Fitting a nanobody to a bacterial death domain-containing protein

The starting design is a 119-residue nanobody that sits against a mostly helical face of its target, a death domain-containing protein from Flavobacteriaceae, and reaches onto an adjoining loop. Nothing here has been assayed: the structures and all effects on binding are a model's predictions.

Target sequence: MGRILFYLIVFILLGSCKQQASTEAVIEKAEEFFSVDSLPKPNEINDQALTILKEWQEFNGLETTFESLYRVANREDLELVIEDLIEKQKTLEASTYPTTFDKPQIKSRQKVFKTYILKTKGNLEYRSGTKASTIEMINAYNAFRNQFNVIVNSQLDTTLILSE

Starting nanobody, numbered sequentially rather than by an antibody scheme: QLQLVESGGGLVQAGGSLRLSCTASGRSSYMGWFRQGPGKEREFVALIRVYLGDTYYADSVKGRFTISRDNAKNTLYLQMNSLKSEDTAVYYCAAGREFSDDEDDYDYWGKGTRVTVSS

Structure prediction before any mutation:
């Protein structure tokens, strides 16, 4: 009788600690992962650039993967997006660039973006600074997307000057 | 299974404006508008990359039509200004997985809403 009651008391105390630890762990995990609604969005690519880019399948594959970043709900979702971005970035590097965009400036922006994909992968593994590196990755991607606008706008300005 | 329901069609005078709406039962990365005029094949009007915000338009509507989205309401809009008789059509909301002006790349379609532009 006394031993059974003692085991029940110890079991209840252990169960309470487990439950308390589990609740604390769940709260920490929820507080560590950010809402995608708080993430910045890149500027739009203009129509002249989109007319060219829509034929570049590897770029559009990268864009589709990056778009899915704004649907992640947890760390595991973000891990899957990051792994897919690494693969899509490799596929893009190996692709035939449209002549208009086969430029050092595009490749430089792409290298910076690759750096922040890998930084975010590392931060996910160590569970530290993941939101900050995700924002840095988005800023790098925005600079990459904006470079297409810069290039086509530079060509338009040259065309207007020559046609006068 | 994604369901799309259009609304906002009607009769309007040339030069007038209409706004079409499309509510979606789920999420898609790409949404667009197509239209089919009397005796014509269905043609592309506009598309949006839902979360990044890029928009792309058919030449015939560029500068007059604006596609937009309210992600909180999961609703796609088409603001149609400076309407012409050539814009008379059934307008369809569509959802797909690719950045494309080809209707074959869209997997889900609404039933359409009729727009009539009178002279």
């Amino acid at each position: 009788m006394g031993r059974i009651l003692f085991y029940l008391i110890v079991f209840i105390l252990l169960g309470s600690c487990k439950q308390q630890a589990s609740t604390e762990a769940v709260i920490e995990k929820a507080e560590e992962f950010f809402s995608v609604d708080s993430l910045p969005k890149p500027n739009e690519i203009n129509d002249q650039a989109l007319t060219i880019l829509k034929e570049w399948q590897e770029f559009n594959g990268l864009e589709t993967t990056f778009e899915s970043l704004y649907r992640v709900a947890n760390r595991e979702d973000l891990e899957l997006v990051i792994e897919d971005l690494i693969e899509k970035q490799k596929t893009l590097e190996a692709s035939t660039y449209p002549t208009t965009f086969d430029k050092p400036q595009i490749k430089s922006r792409q290298k910076v973006f690759k750096t922040y994909i890998l930084k975010t992968k590392g931060n996910l593994e160590y569970r530290s600074g993941t939101k900050a590196s995700t924002i840095e990755m988005i800023n790098a991607y925005n600079a990459f997307r904006n470079q297409f606008n810069v290039i086509v706008n530079s060509q338009l300005d040259t065309t207007l000057i020559l046609s006068e | 299974q994604l369901q799309l329901v259009e609304s906002g069609g009607g009769l309007v005078q040339a030069g007038g404006s209409l706004r079409l709406s499309c509510t979606a039962s789920g999420r898609s990365s790409y949404m667009g508008w197509f239209r089919q005029g009397p005796g014509k094949e269905r043609e592309f009007v506009a598309l949006i990359r839902v979360y990044l915000g890029d928009t792309y338009y058919a030449d015939s509507v560029k500068g007059r039509f604006t596609i937009s989205r309210d992600n909180a309401k999961n609703t796609l809009y088409l603001q149609m200004n400076s309407l012409k008789s050539e814009d008379t059509a059934v307008y369809y909301c569509a959802a797909g997985r690719e950045f494309s002006d080809d209707e074959d790349d869209y997997d889900y379609w609404g039933k359409g809403t009729r727009v009539t532009v009178s002279s």

The nanobody's Arg49, Val50, Tyr51 and Leu52 gather around target Glu67, while its Tyr56 and Phe99 rest on target Leu50 and Lys54. Salt bridges link the nanobody's Arg49, Asp54, Lys62 and Asp101 to the target's Glu63, Arg145, Asp47 and Lys54, respectively. Each candidate is made from the best design so far, called the reference, and compared with it. All replacements are in the nanobody.

The first candidate has glutamine in place of Ser29, glutamate in place of Asp54, serine in place of Arg97 and isoleucine in place of Phe99. It is predicted to bind far worse. In the reference, Ser29 hydrogen-bonds to target Arg71, and Asp54 to the backbone of target Ile45. The candidate has no reliable placement on the target, so the loss cannot be traced to one replacement.

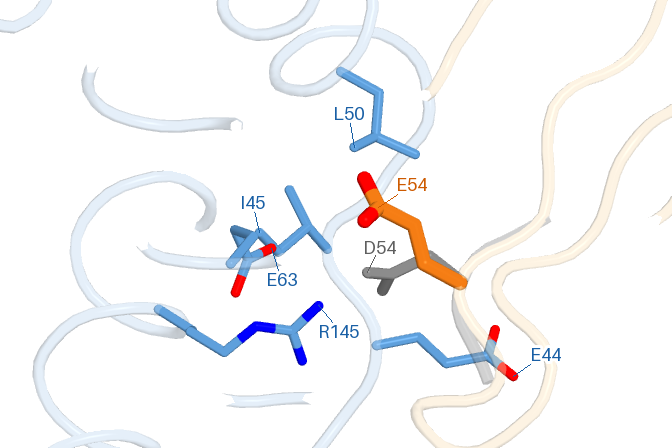
Glutamate (orange) in place of Asp54 (gray), overlaid on the reference pose, with target Glu44, Ile45, Leu50, Glu63 and Arg145 in blue. Only one of the repeated predictions is pictured each time, with dashes for its possible hydrogen bonds; some don't hold up in repeat predictions, and the text doesn't count them.

Aspartate in place of Arg27 outperforms the start in silico and becomes the reference. The arginine only grazes target Tyr70 and Arg71, whereas the aspartate settles against that Arg71. Elsewhere, nanobody Phe99 gains contact with target Asn60, and nanobody Leu52 loses its backbone hydrogen bond to target Glu67. The charge reversal may help in this setting, though no salt bridge appears.

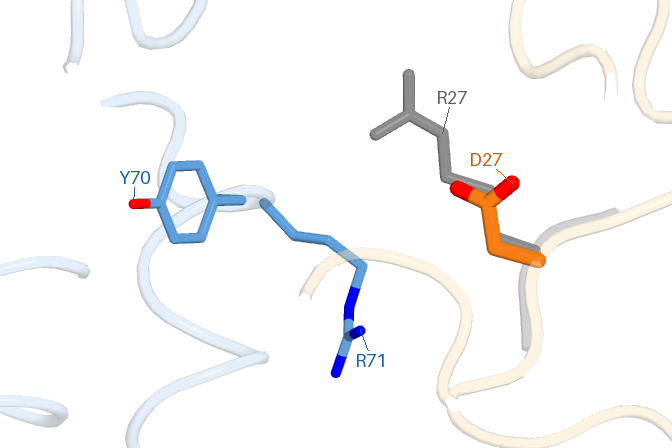
Aspartate in place of Arg27, beside target Tyr70 and Arg71.

Next come histidine in place of Tyr30, isoleucine in place of Val50, serine in place of Gly53 and aspartate in place of Tyr56. Together they underperform badly in silico, leaving the pose uncertain. In the reference, Tyr56 covers target Leu50, Thr51 and Lys54. A small, charged aspartate is plausibly a poor substitute for that ring, but the other replacements could also be responsible.

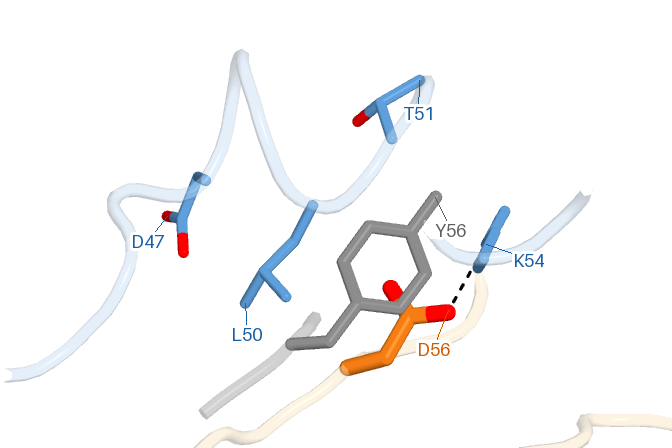
Aspartate in place of Tyr56, with target Asp47, Leu50, Thr51 and Lys54.

With glutamine in place of Asp54, the nanobody is predicted to bind worse. Glutamine keeps the hydrogen bond to the backbone of target Ile45, but the salt bridge to target Arg145 becomes a hydrogen bond. Nanobody Arg49 also switches its salt bridge from target Glu63 to Glu67. Both the lost charge and the longer side chain may contribute.

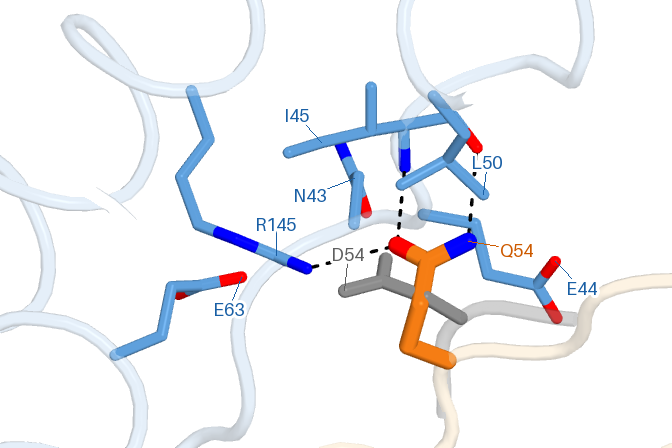
Glutamine in place of Asp54, among target Glu44, Ile45, Leu50, Glu63 and Arg145.

Proline in place of Arg97 underperforms in silico. Either residue merely brushes target Thr64, so the contacts do not explain the result. Proline restricts the backbone and might disturb the nanobody loop that carries Phe99 and Asp101.

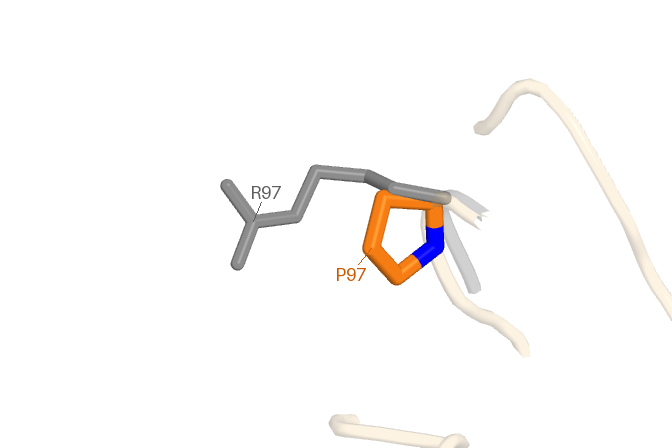
Proline in place of Arg97, with no target residue near enough to draw.

The candidate with arginine in place of Tyr51 is predicted to bind much worse, and no dependable pose emerges. The tyrosine lies against target Glu67, Tyr70 and Arg71, with a backbone hydrogen bond to that glutamate. Arginine probably cannot reproduce the ring's packing, and it would bring a positive charge close to target Arg71.

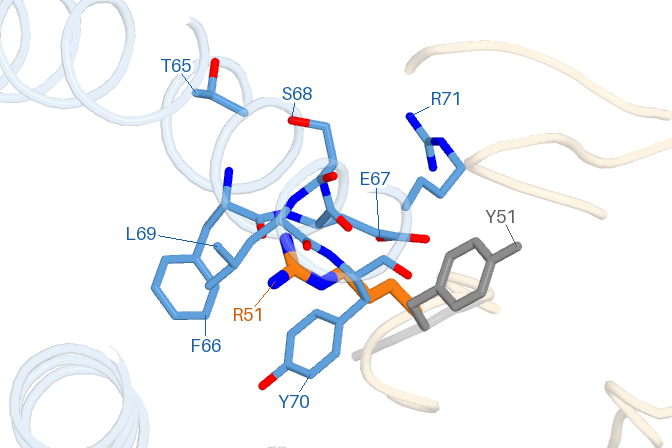
Arginine in place of Tyr51, overlaid on the reference pose near target Glu67, Tyr70 and Arg71.

Another candidate combines tyrosine in place of Arg49, isoleucine in place of Val50, tryptophan in place of Leu52 and leucine in place of Phe99. In silico it underperforms by a wide margin and cannot be placed with confidence. Tyrosine cannot keep Arg49's salt bridge to target Glu63, and tryptophan may be too bulky for Leu52's niche among target Pro42, Phe66, Glu67 and Arg145. Neither effect is isolated here.

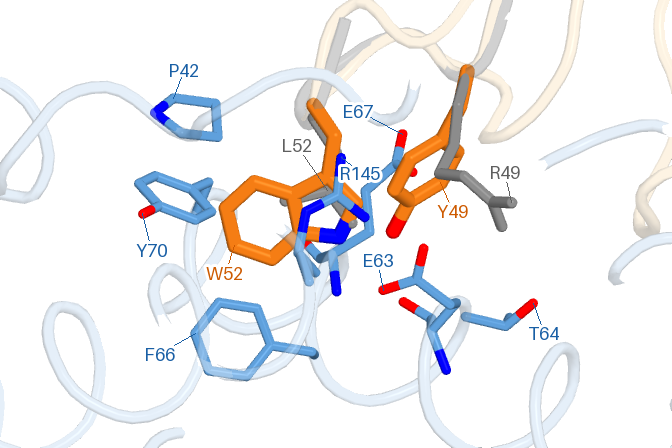
Tryptophan in place of Leu52 and tyrosine in place of Arg49, overlaid on the reference pose with target Pro42, Glu63, Phe66, Glu67 and Arg145.

Isoleucine in place of Tyr30, serine in place of Gly53, lysine in place of Thr55 and glutamate in place of Arg97 arrive together. This candidate is predicted to bind better, and all four pass into the reference. Lys55 forms a salt bridge with target Glu44, whereas the threonine hardly reaches the target. Ile30 gives up the tyrosine's hydrogen bond to target Thr64, and positions 53 and 97 remain marginal. Nanobody Arg49 adds a salt bridge to target Glu67 and a hydrogen bond to the backbone of target Asn60, and is no longer close to the like charge of target Arg145. Better charge pairing is a reasonable explanation, though the credit belongs to the group.

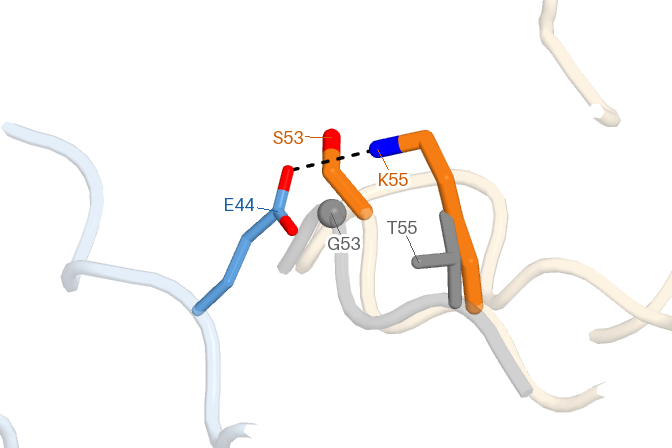
Lysine in place of Thr55 and serine in place of Gly53, with target Glu44.

Lysine in place of Tyr51 underperforms severely in silico, with no trustworthy pose. Like arginine, it exchanges the ring lying on target Glu67, Tyr70 and Arg71 for a flexible, positive chain. The two results suggest that this patch prefers aromatic packing to a positive charge, despite its glutamate.

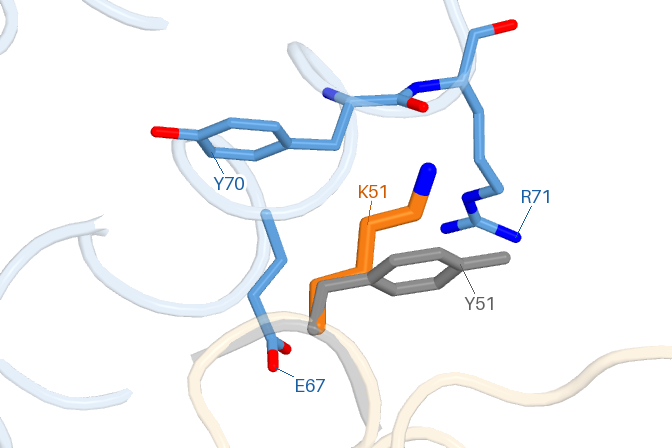
Lysine in place of Tyr51, overlaid on the reference pose beside target Glu67, Tyr70 and Arg71.

The next candidate carries aspartate in place of Tyr51, asparagine in place of Leu52, histidine in place of Lys55 and glutamine in place of Asp101. Predicted binding is far worse, and the pose is unresolved. The set removes both the ring and the leucine around target Glu67, along with the charged partners of target Glu44 and Lys54. Any of these losses could matter.

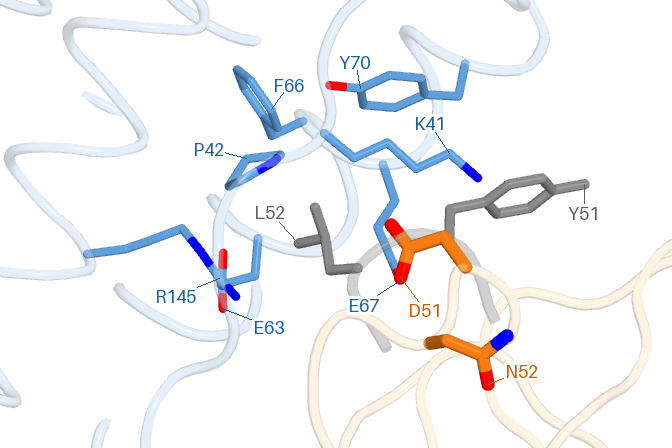
Asparagine in place of Leu52 and aspartate in place of Tyr51, overlaid on the reference pose with target Pro42, Phe66, Glu67, Tyr70 and Arg145.

Phenylalanine in place of Ser29 outperforms the reference in silico and is carried forward. Serine offers a hydrogen bond to target Arg71, while the phenyl ring spreads across target Thr64, Glu67, Ser68 and Arg71. Even charged side chains have hydrocarbon stretches on which a ring can rest. That broader contact seems to outweigh losing both the serine's bond and the one from nanobody Arg49 to the backbone of target Asn60.

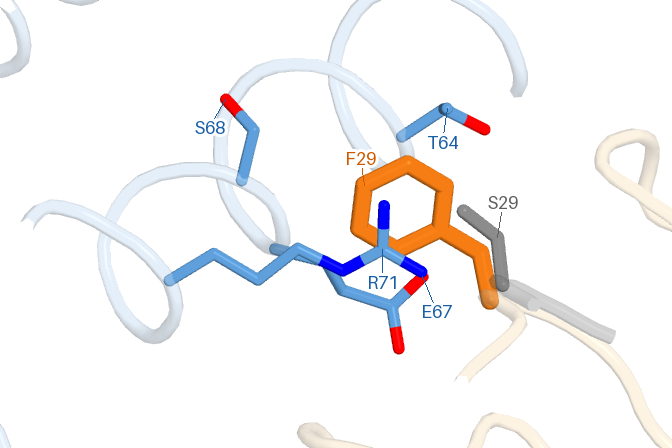
Phenylalanine in place of Ser29, with target Thr64, Glu67, Ser68 and Arg71.

Glycine in place of Ser53 restores the starting residue and performs about the same in silico, so the reference keeps serine. The serine leans on target Glu44, which glycine scarcely reaches. That contact apparently adds little.

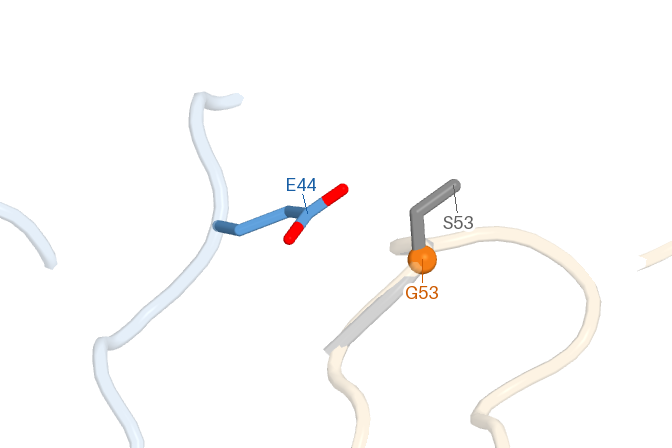
Glycine in place of Ser53, next to target Glu44.

Putting arginine back in place of Asp27 leaves predicted binding essentially unchanged, and aspartate stays. In this reference the aspartate only skims target Arg71, while arginine makes a backbone hydrogen bond to it. The earlier advantage of aspartate therefore seems to depend on the surrounding sequence, which has since changed.

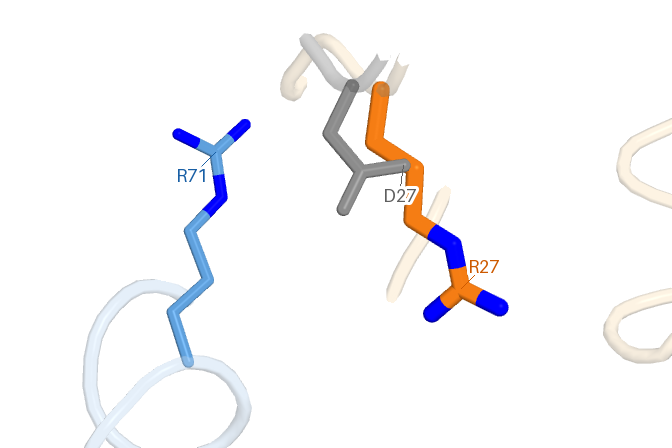
Arginine in place of Asp27, next to target Arg71.

Glutamate in place of Asp54, now on its own, is predicted to bind far worse. It still touches target Leu50 and remains near the like charge of target Glu63, but loses the hydrogen bond to the backbone of target Ile45 and the salt bridge to target Arg145. Nanobody Arg49 also loses its bridge to target Glu63, and nanobody Leu52 its contact with target Arg145. With the charge unchanged, the added length is the likely problem, consistent with the setback for the similarly long glutamine.

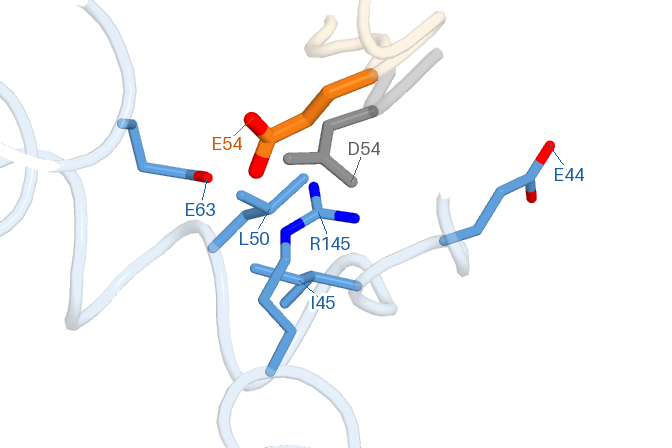
Glutamate in place of Asp54, among target Glu44, Ile45, Leu50, Glu63 and Arg145.

With phenylalanine in place of Arg49, the design underperforms in silico. Arginine hydrogen-bonds to target Asn60 and pairs with target Glu63 and Glu67, which a nonpolar ring cannot do. The modelled nanobody adopts a different pose, with Phe49 against target Thr115 and Lys119, suggesting that the arginine helps hold it at the original site.

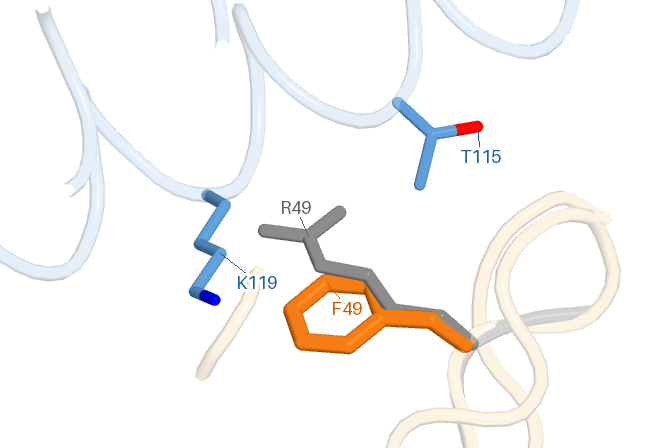
Phenylalanine in place of Arg49, with the reference overlaid on the new pose near target Thr115 and Lys119.

The best design overall is the reference that gained Phe29. It also carries Asp27, Ile30, Ser53, Lys55 and Glu97, has a confidently modelled interface, and is predicted to bind far better than the start.

Final sequence: QLQLVESGGGLVQAGGSLRLSCTASGDSFIMGWFRQGPGKEREFVALIRVYLSDKYYADSVKGRFTISRDNAKNTLYLQMNSLKSEDTAVYYCAAGEEFSDDEDDYDYWGKGTRVTVSS

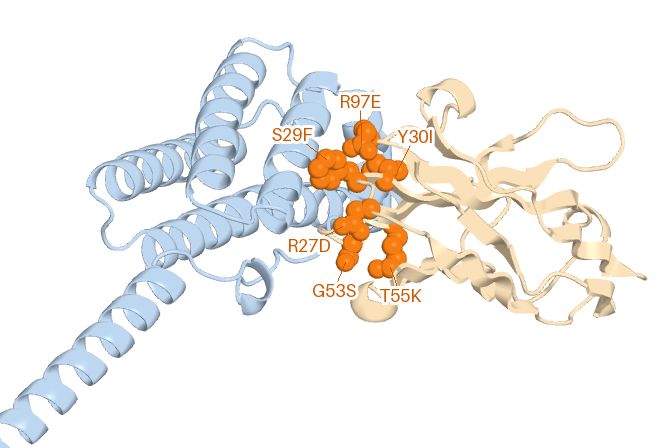
The final complex, with the target in pale blue, the nanobody in pale orange and side chains that differ from the start as orange spheres.

For this target, the predictions favor a binder with aromatic rings at positions 29 and 51, lying along the helix that bears target Glu67 and Arg71. They also favor well-placed charges: arginine at 49 for target Glu63 and Glu67, and a short aspartate at 54 for target Arg145 and the Ile45 backbone. The binder's Leu52, Tyr56 and Phe99 supply further packing, and its Lys55, Lys62 and Asp101 add salt bridges, although none of these is tested alone. Binder positions 27 and 53 look more forgiving. The changes to avoid, by these predictions, are a positive chain at 51, a longer side chain at 54, a nonpolar ring at 49 and proline at 97.